# Mutational analysis of a minibinder against a halobacterial DUF6908 protein

The surface covered by the binder, on a DUF6908 domain-containing protein from Halobacteria, comprised several strands, nearby loops and an adjacent helix. The strands mixed charged and polar side chains with nonpolar ones, while the helix presented an aromatic patch with a polar rim.

Target sequence: MKLEAVQQILEEEGTSIEEMEVNESYSYDGGEAFNDLSIEKVYDNVLSVEQHYTQRMDRMSDPEVRFDVSDPDNWMPIEYRQDPGLYRRDEEDGLEMDDFLKTWDKNLQNQFPAEEVTGGDER

Starting minibinder, 73 residues: SKEEEKLKEKALIAVAFAKRVAEEEGISIEEAIEAMKKRPEEYMKGYPGFRAHIEAGIITYEEVVELAKKALQ

Here is the predicted structure of the unmutated complex.
Amino acid sequence: MKLEAVQQILEEEGTSIEEMEVNESYSYDGGEAFNDLSIEKVYDNVLSVEQHYTQRMDRMSDPEVRFDVSDPDNWMPIEYRQDPGLYRRDEEDGLEMDDFLKTWDKNLQNQFPAEEVTGGDER
Amino acid sequence: SKEEEKLKEKALIAVAFAKRVAEEEGISIEEAIEAMKKRPEEYMKGYPGFRAHIEAGIITYEEVVELAKKALQ
Repeated sequence: MKLEAVQQILEEEGTSIEEMEVNESYSYDGGEAFNDLSIEKVYDNVLSVEQHYTQRMDRMSDPEVRFDVSDPDNWMPIEYRQDPGLYRRDEEDGLEMDDFLKTWDKNLQNQFPAEEVTGGDER
Repeated sequence: SKEEEKLKEKALIAVAFAKRVAEEEGISIEEAIEAMKKRPEEYMKGYPGFRAHIEAGIITYEEVVELAKKALQ
């Protein structure tokens, strides 16, 4: 399992999970209709994917999932945050989130189509 | 049991969603739950994580309203 929306965005940016340096990030404006999207390599083999909003100058998650991407074709969700007040972590066995992630991925592909959101200079 | 764990998870999601609405609207959580009950389409739009939970079938919107209300008792 992996987020195809994110895979496609990274491909359009000319990079990959393996090529990203730690702390390298990509952010996309969701406009008024959606939260902003951020993709960040937070550690070796850990990728953060977050839709976020601002509350009183604080960046808040709706949601964030961090993945162990040691196998770039099979992302293991290890950390989940849905502000306010929801948090799960299981770095050893991973989180059981397949139905949520499949749905979220479909929504992300619709909200952030890779060819539309990447920094093309066509207009 | 797994059913009990799912119900607990649903209740946590429901409370989190109602709290988010209350904060965004500047109203009490009780008022947020009533607004969500009266205007379901309005509150699905701006909350992608919560929307994904509902669209994935993890919790229904009706359950959000019901469980958030129950949690206040």

Helix 1 of the binder ran across target Y53, Q55, P84 and L86, forming salt bridges with target R56, D62 and R88. Helix 3 extended from target D62 to the aromatic patch at F100 and W104. All structures and binding outcomes described here came from computation, and none was measured. Each variant was built on, and compared with, the best design up to that point, termed the working design. Mutations always refer to the binder.

## 1. E23D/E24I

Both mutations lay in helix 1, where E23 rested against target Q55 and formed a salt bridge with target R56, and E24 only grazed target Y53. The E23D/E24I variant showed poorer predicted binding and was set aside.

No reliable bound arrangement emerged. The shorter aspartate may have reached the arginine less easily, although an effect of the isoleucine could not be excluded.

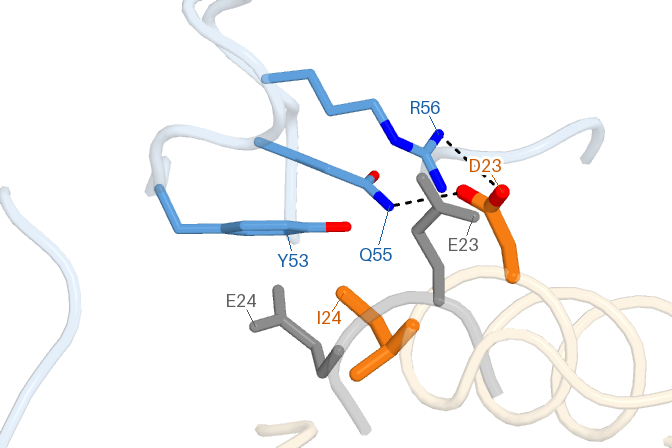
E23D/E24I near target Y53, Q55 and R56, with old side chains in gray, new ones in orange and target residues in blue. The close-ups each come from a single predicted structure, whose polar contacts are dashed; the text goes by what most predictions agree on, which may be fewer bonds.

## 2. E9S

E9S replaced the helix 1 glutamate that paired with target R88 by a short, neutral side chain. Variant E9S behaved as a compromised binder in the predictions and was not kept.

Its position on the target was uncertain. Serine lacks both the charge and the reach of glutamate, so loss of the salt bridge was the simplest explanation.

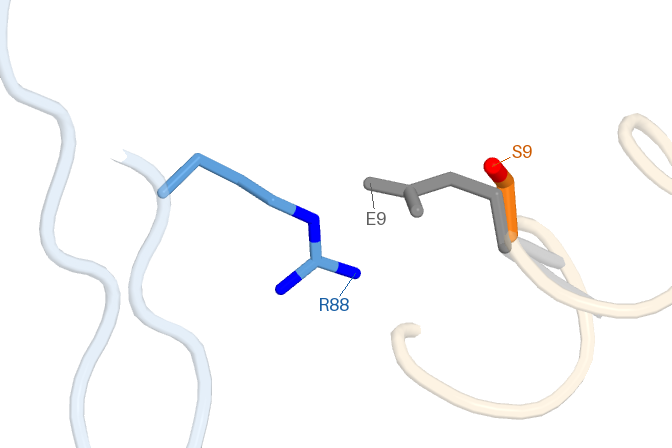
E9S beside target R88, with the variant superimposed on the earlier design's pose.

## 3. F50L/R51Q

These mutations altered neighbours in helix 3: F50, which lay against target Q82, and R51, which brushed target F34, N107 and Q111. Versus the working design, the F50L/R51Q variant was predicted to be the weaker binder, and the starting sequence remained in place.

The complex could not be modelled with confidence. Leucine may have been a poor substitute for the flat aromatic ring, but the two mutations were not separated.

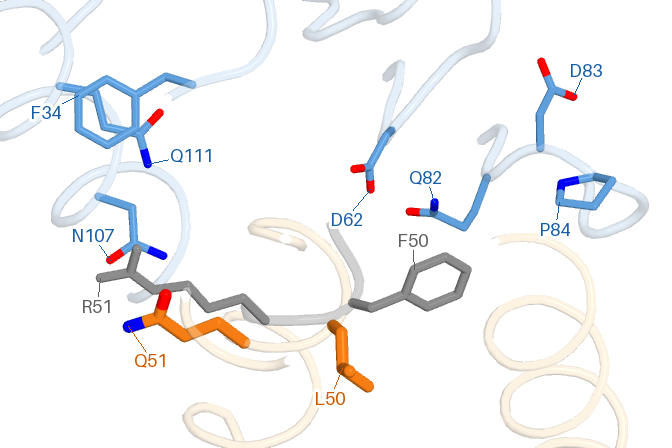
F50L/R51Q with target residues including F34, Q82, N107 and Q111.

## 4. A52V/H53N

This pair changed helix 3 where it faced the aromatic patch. A52 touched target F100 and W104, while H53 contacted target Y80 and F100 and hydrogen-bonded to the former. A52V/H53N rendered the binder more potent in its predicted binding, and the variant became the working design.

V52 kept the alanine's contacts and added target T103. N53 retained the hydrogen bond to target Y80 and the contact with F100, although binder G49 lost its bond to the backbone of target D62. Valine plausibly filled the nonpolar patch more completely, but the gain belonged to the pair.

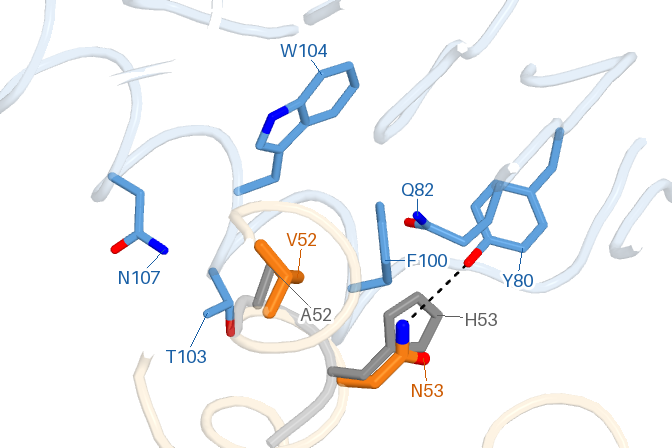
A52V/H53N facing target Y80, F100, T103 and W104.

## 5. I13M/V52W

I13M changed the helix 1 residue resting on target L86, and V52W enlarged the valine seated against target F100, T103 and W104. The computed outcome for engagement of the target was a large loss, and neither mutation was retained.

No dependable binding mode was found. Tryptophan was probably too bulky for a site that accommodated alanine and valine, though methionine may also have contributed.

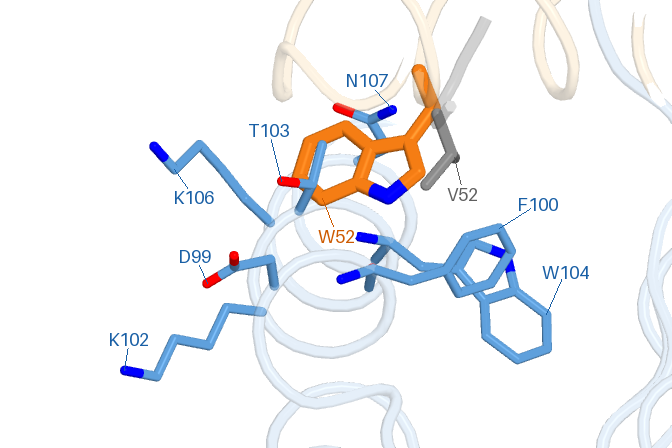
V52W near target F100, T103, W104 and N107, with the variant overlaid on the earlier design's pose.

## 6. R20H/P48K

Both mutated residues met target D62. R20 in helix 1 formed a salt bridge with it and also touched target Y53 and P84, while P48 leaned on it from helix 3. Given R20H/P48K, the binder was expected to bind far worse, so the pair was discarded.

The variant had no well-defined placement. Histidine, shorter and mostly neutral, was unlikely to preserve the salt bridge, and removing proline may have loosened the start of helix 3.

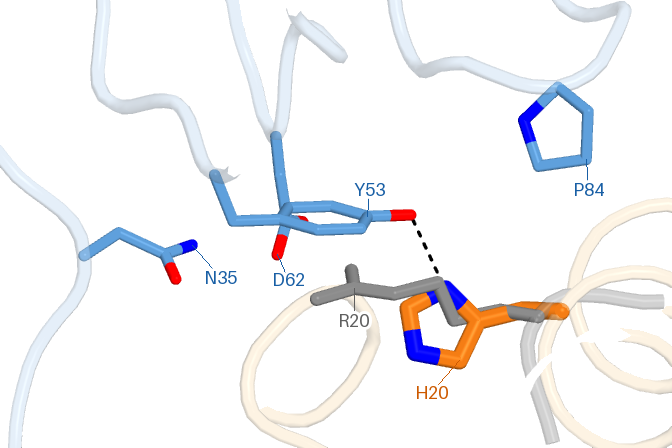
R20H among target N35, Y53, D62 and P84.

## 7. E55L

E55L put a nonpolar side chain in place of the helix 3 glutamate that hydrogen-bonded to target N107. The E55L variant showed poorer modelled binding and was dropped.

L55 lay against target T103 instead. That contact apparently did not compensate for the hydrogen bond, which a leucine side chain cannot form.

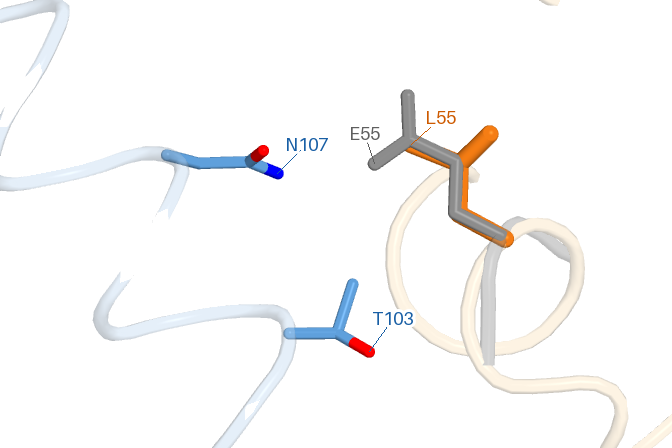
E55L beside target T103 and N107.

## 8. R51P

R51P introduced proline into helix 3 at a position that made no persistent target contact in the working design. Variant R51P behaved as a compromised binder in the calculations and was not carried forward.

P51 likewise lacked a steady partner, so contacts did not explain the loss. Proline, with its restricted backbone and missing amide hydrogen, may have disturbed the helix between binder F50 and V52.

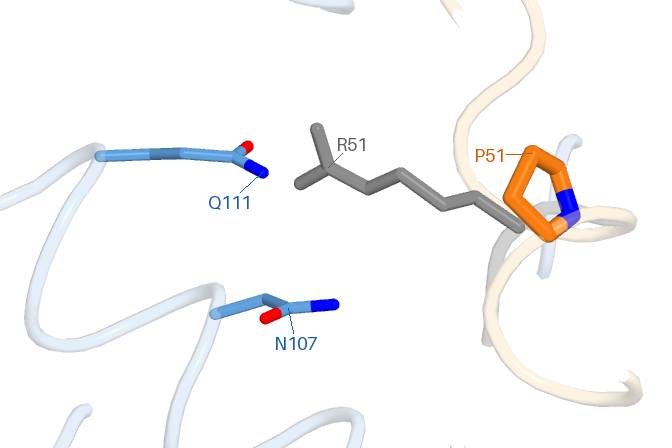
R51P with target N107 and Q111.

## 9. V52N

V52N exchanged the valine touching target F100, T103 and W104 for a polar residue of similar size. Versus the working design, the V52N variant was the weaker predicted binder, and valine stayed.

N52 still touched target F100 and gained a hydrogen bond to N107, but no longer contacted T103 or W104. This suggested that nonpolar coverage of the patch was worth more than an added polar bond.

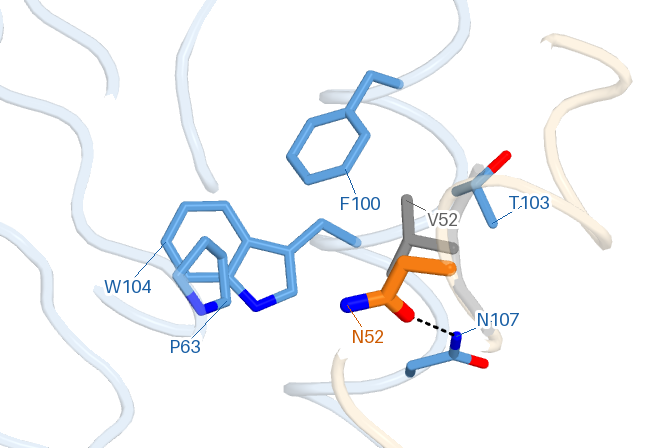
V52N surrounded by target P63, F100, T103, W104 and N107.

## 10. F50H/V52W

Histidine replaced F50, which contacted target Q82, and tryptophan again replaced V52 on the aromatic patch. F50H/V52W rendered the binder much less potent in predicted binding, leaving the working design unchanged.

The bound geometry was unresolved. Both variants containing W52 had now fared very poorly, consistent with crowding, but each carried a second mutation, in this case a smaller, more polar ring at position 50.

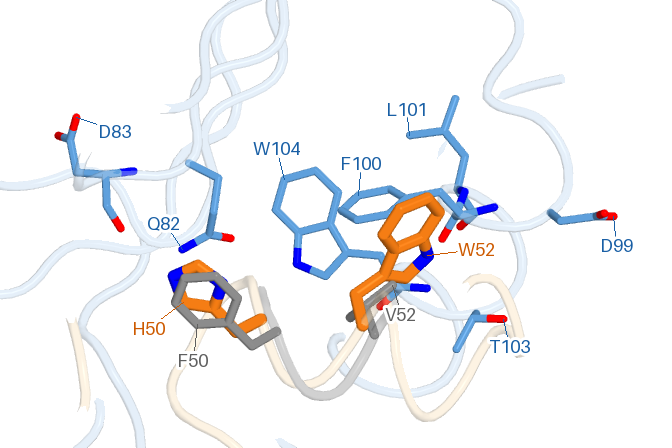
F50H/V52W near target Q82, F100, T103 and W104, with the variant placed on the earlier design's pose.

## 11. G49P

G49P altered the glycine near the start of helix 3 whose backbone hydrogen-bonded to target D62. The modelled outcome for engagement of the target was a severe loss, and glycine was kept.

No trustworthy complex was obtained. Proline cannot donate a backbone hydrogen bond, and its ring probably obstructed the close approach that glycine allowed.

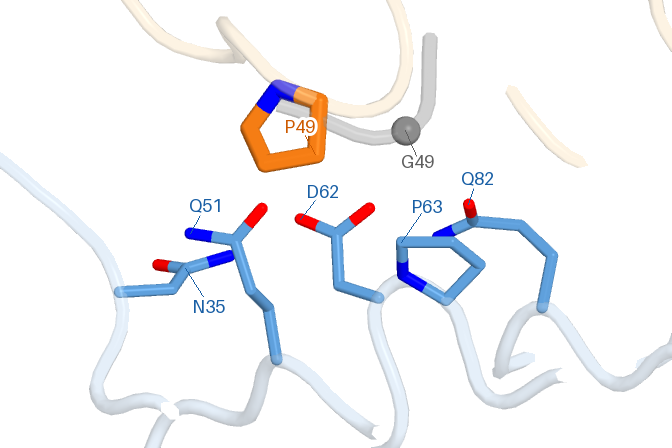
G49P near target N35, Q51, D62, P63 and Q82.

## 12. R51N/A56S

Within helix 3, R51N shortened a side chain with no lasting target contact, and A56S added a hydroxyl to the alanine touching target D99 and T103. Given R51N/A56S, the binder was expected to bind better, and both mutations entered the working design.

N51 also had no regular partner, S56 touched only target T103, and binder N53 gained a hydrogen bond to target Q82. The helix may have settled differently, with the small serine suiting the polar rim, but neither mutation could be credited alone.

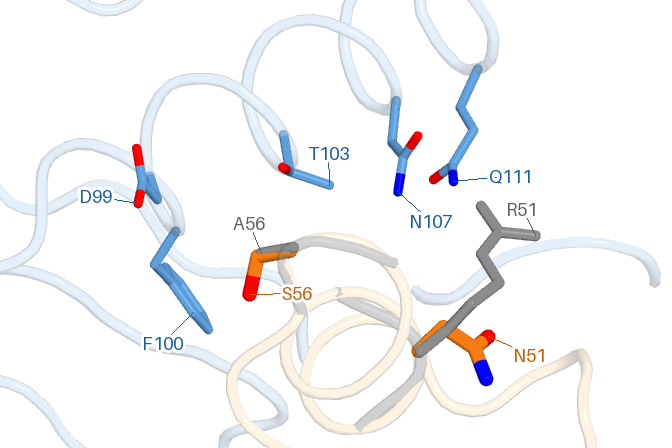
R51N/A56S with target D99, F100, T103, N107 and Q111.

## 13. M44L

M44L changed a loop residue preceding helix 3 that had no sustained contact with the target. The M44L variant showed better predicted binding and was adopted as the working design.

L44 made no steady contact either, but binder F50 now rested against target D62. The benefit was presumably indirect, perhaps because the less flexible leucine helped the loop position helix 3.

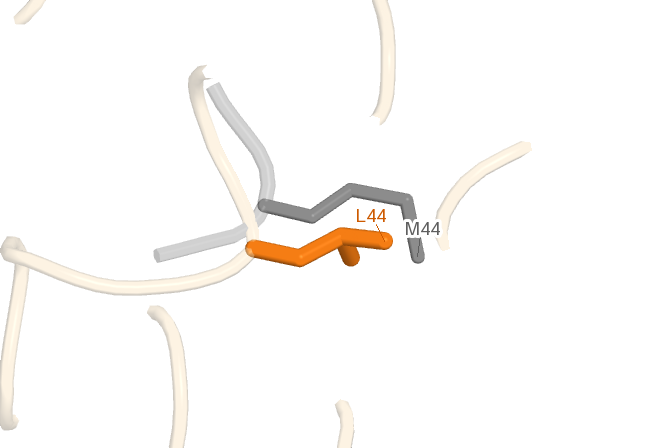
M44L, with no target residue close enough to be drawn.

## 14. F50T

F50T removed the ring from a residue that now contacted target D62, Q82 and L86 and hydrogen-bonded to D62 through its backbone. Variant F50T behaved as a severely compromised binder in the predictions and was rejected.

It could not be placed reliably on the target. Threonine probably left much of the ring's space empty, a reading compatible with the losses of the earlier pairs containing leucine or histidine here.

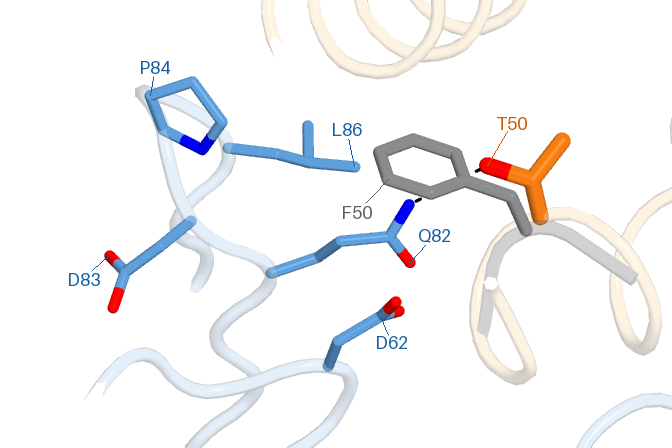
F50T among target D62, Q82, D83, P84 and L86.

## 15. E55F

E55F substituted an aromatic ring for the glutamate hydrogen-bonded to target N107. Versus the working design, the E55F variant was computed to be much the weaker binder, so glutamate remained.

Its contacts could not be assigned. Like leucine, phenylalanine offered no replacement for the hydrogen bond, and its greater bulk may have further disrupted the fit at the polar rim.

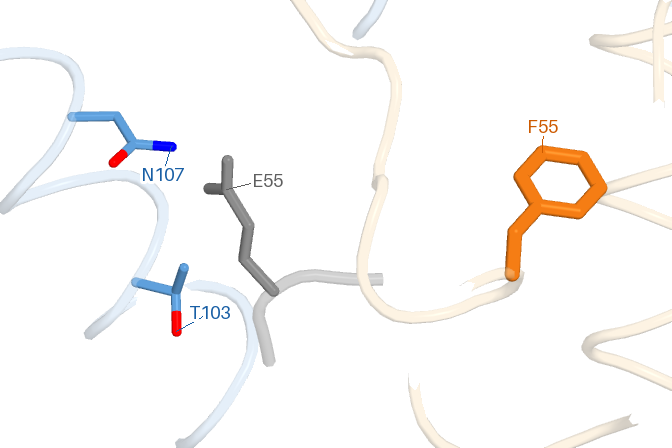
E55F beside target T103 and N107, with the variant superimposed on the earlier design's pose.

## 16. S56E

S56E placed a longer, charged side chain where serine lay against target T103. The predicted outcome for engagement of the target was a large loss, and the mutation was discarded.

No convincing bound structure resulted. Since alanine and serine had both fitted, glutamate may have been too large, and it may also have been repelled by nearby target D99.

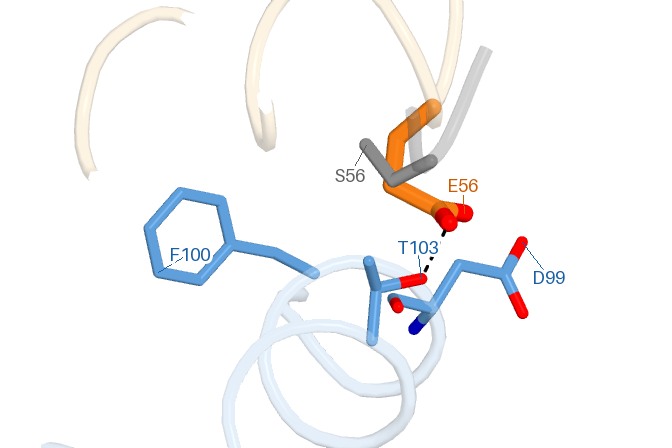
S56E facing target D99, F100 and T103.

## 17. E9D/I13Y

In helix 1, E9D shortened the side chain paired with target R88, and I13Y enlarged the one resting on target L86. Given E9D/I13Y, the binder was expected to bind far worse, and neither mutation was kept.

The binding mode was again uncertain. Aspartate may have fallen short of the arginine, tyrosine may have crowded the leucine, or both.

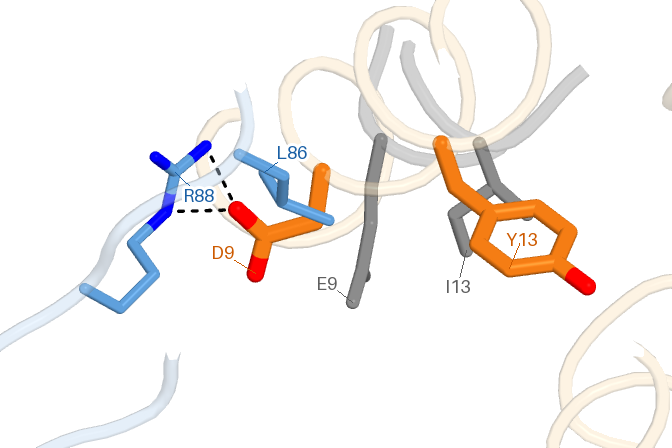
E9D/I13Y beside target L86 and R88.

## The final design and the preferences of the target

The best design overall was variant 13, which carried M44L/R51N/A52V/H53N/A56S. It was predicted to bind far better than the starting design, and its interface was modelled with confidence.

Final sequence: SKEEEKLKEKALIAVAFAKRVAEEEGISIEEAIEAMKKRPEEYLKGYPGFNVNIESGIITYEEVVELAKKALQ

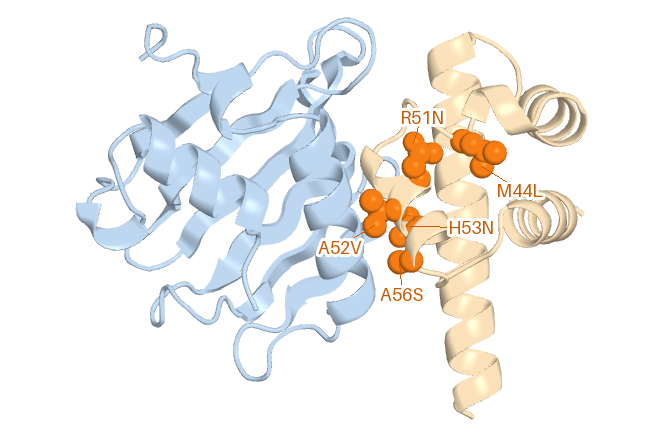
The final complex, with the target in pale blue, the binder in pale orange and side chains that differ from the start as orange spheres.

Along helix 1, the predictions favored long charged side chains flanking a nonpolar centre. Binder E9 paired with target R88, R20 paired with target D62 and E23 hydrogen-bonded to target Q55, while I13 and A16 covered target L86. Every variant that shortened one of these charged residues lost predicted binding, although only E9 was tested alone.

At the start of helix 3, they favored keeping P48, G49 and F50 against target D62, with glycine permitting close backbone hydrogen bonding and phenylalanine also reaching target Q82 and L86. Leucine was preferred to methionine at loop position 44, despite lacking a steady target contact.

Further along helix 3, the preferred combination was a compact nonpolar V52 on the aromatic patch, a polar N53 bonded to target Q82, E55 bonded to target N107 and a small S56 against target T103, with I58 in the following loop covering target F100. The predictions argued against proline at binder positions 49 and 51, a small side chain at 50, asparagine and probably tryptophan at 52, nonpolar replacements at 55, and a long acidic side chain at 56.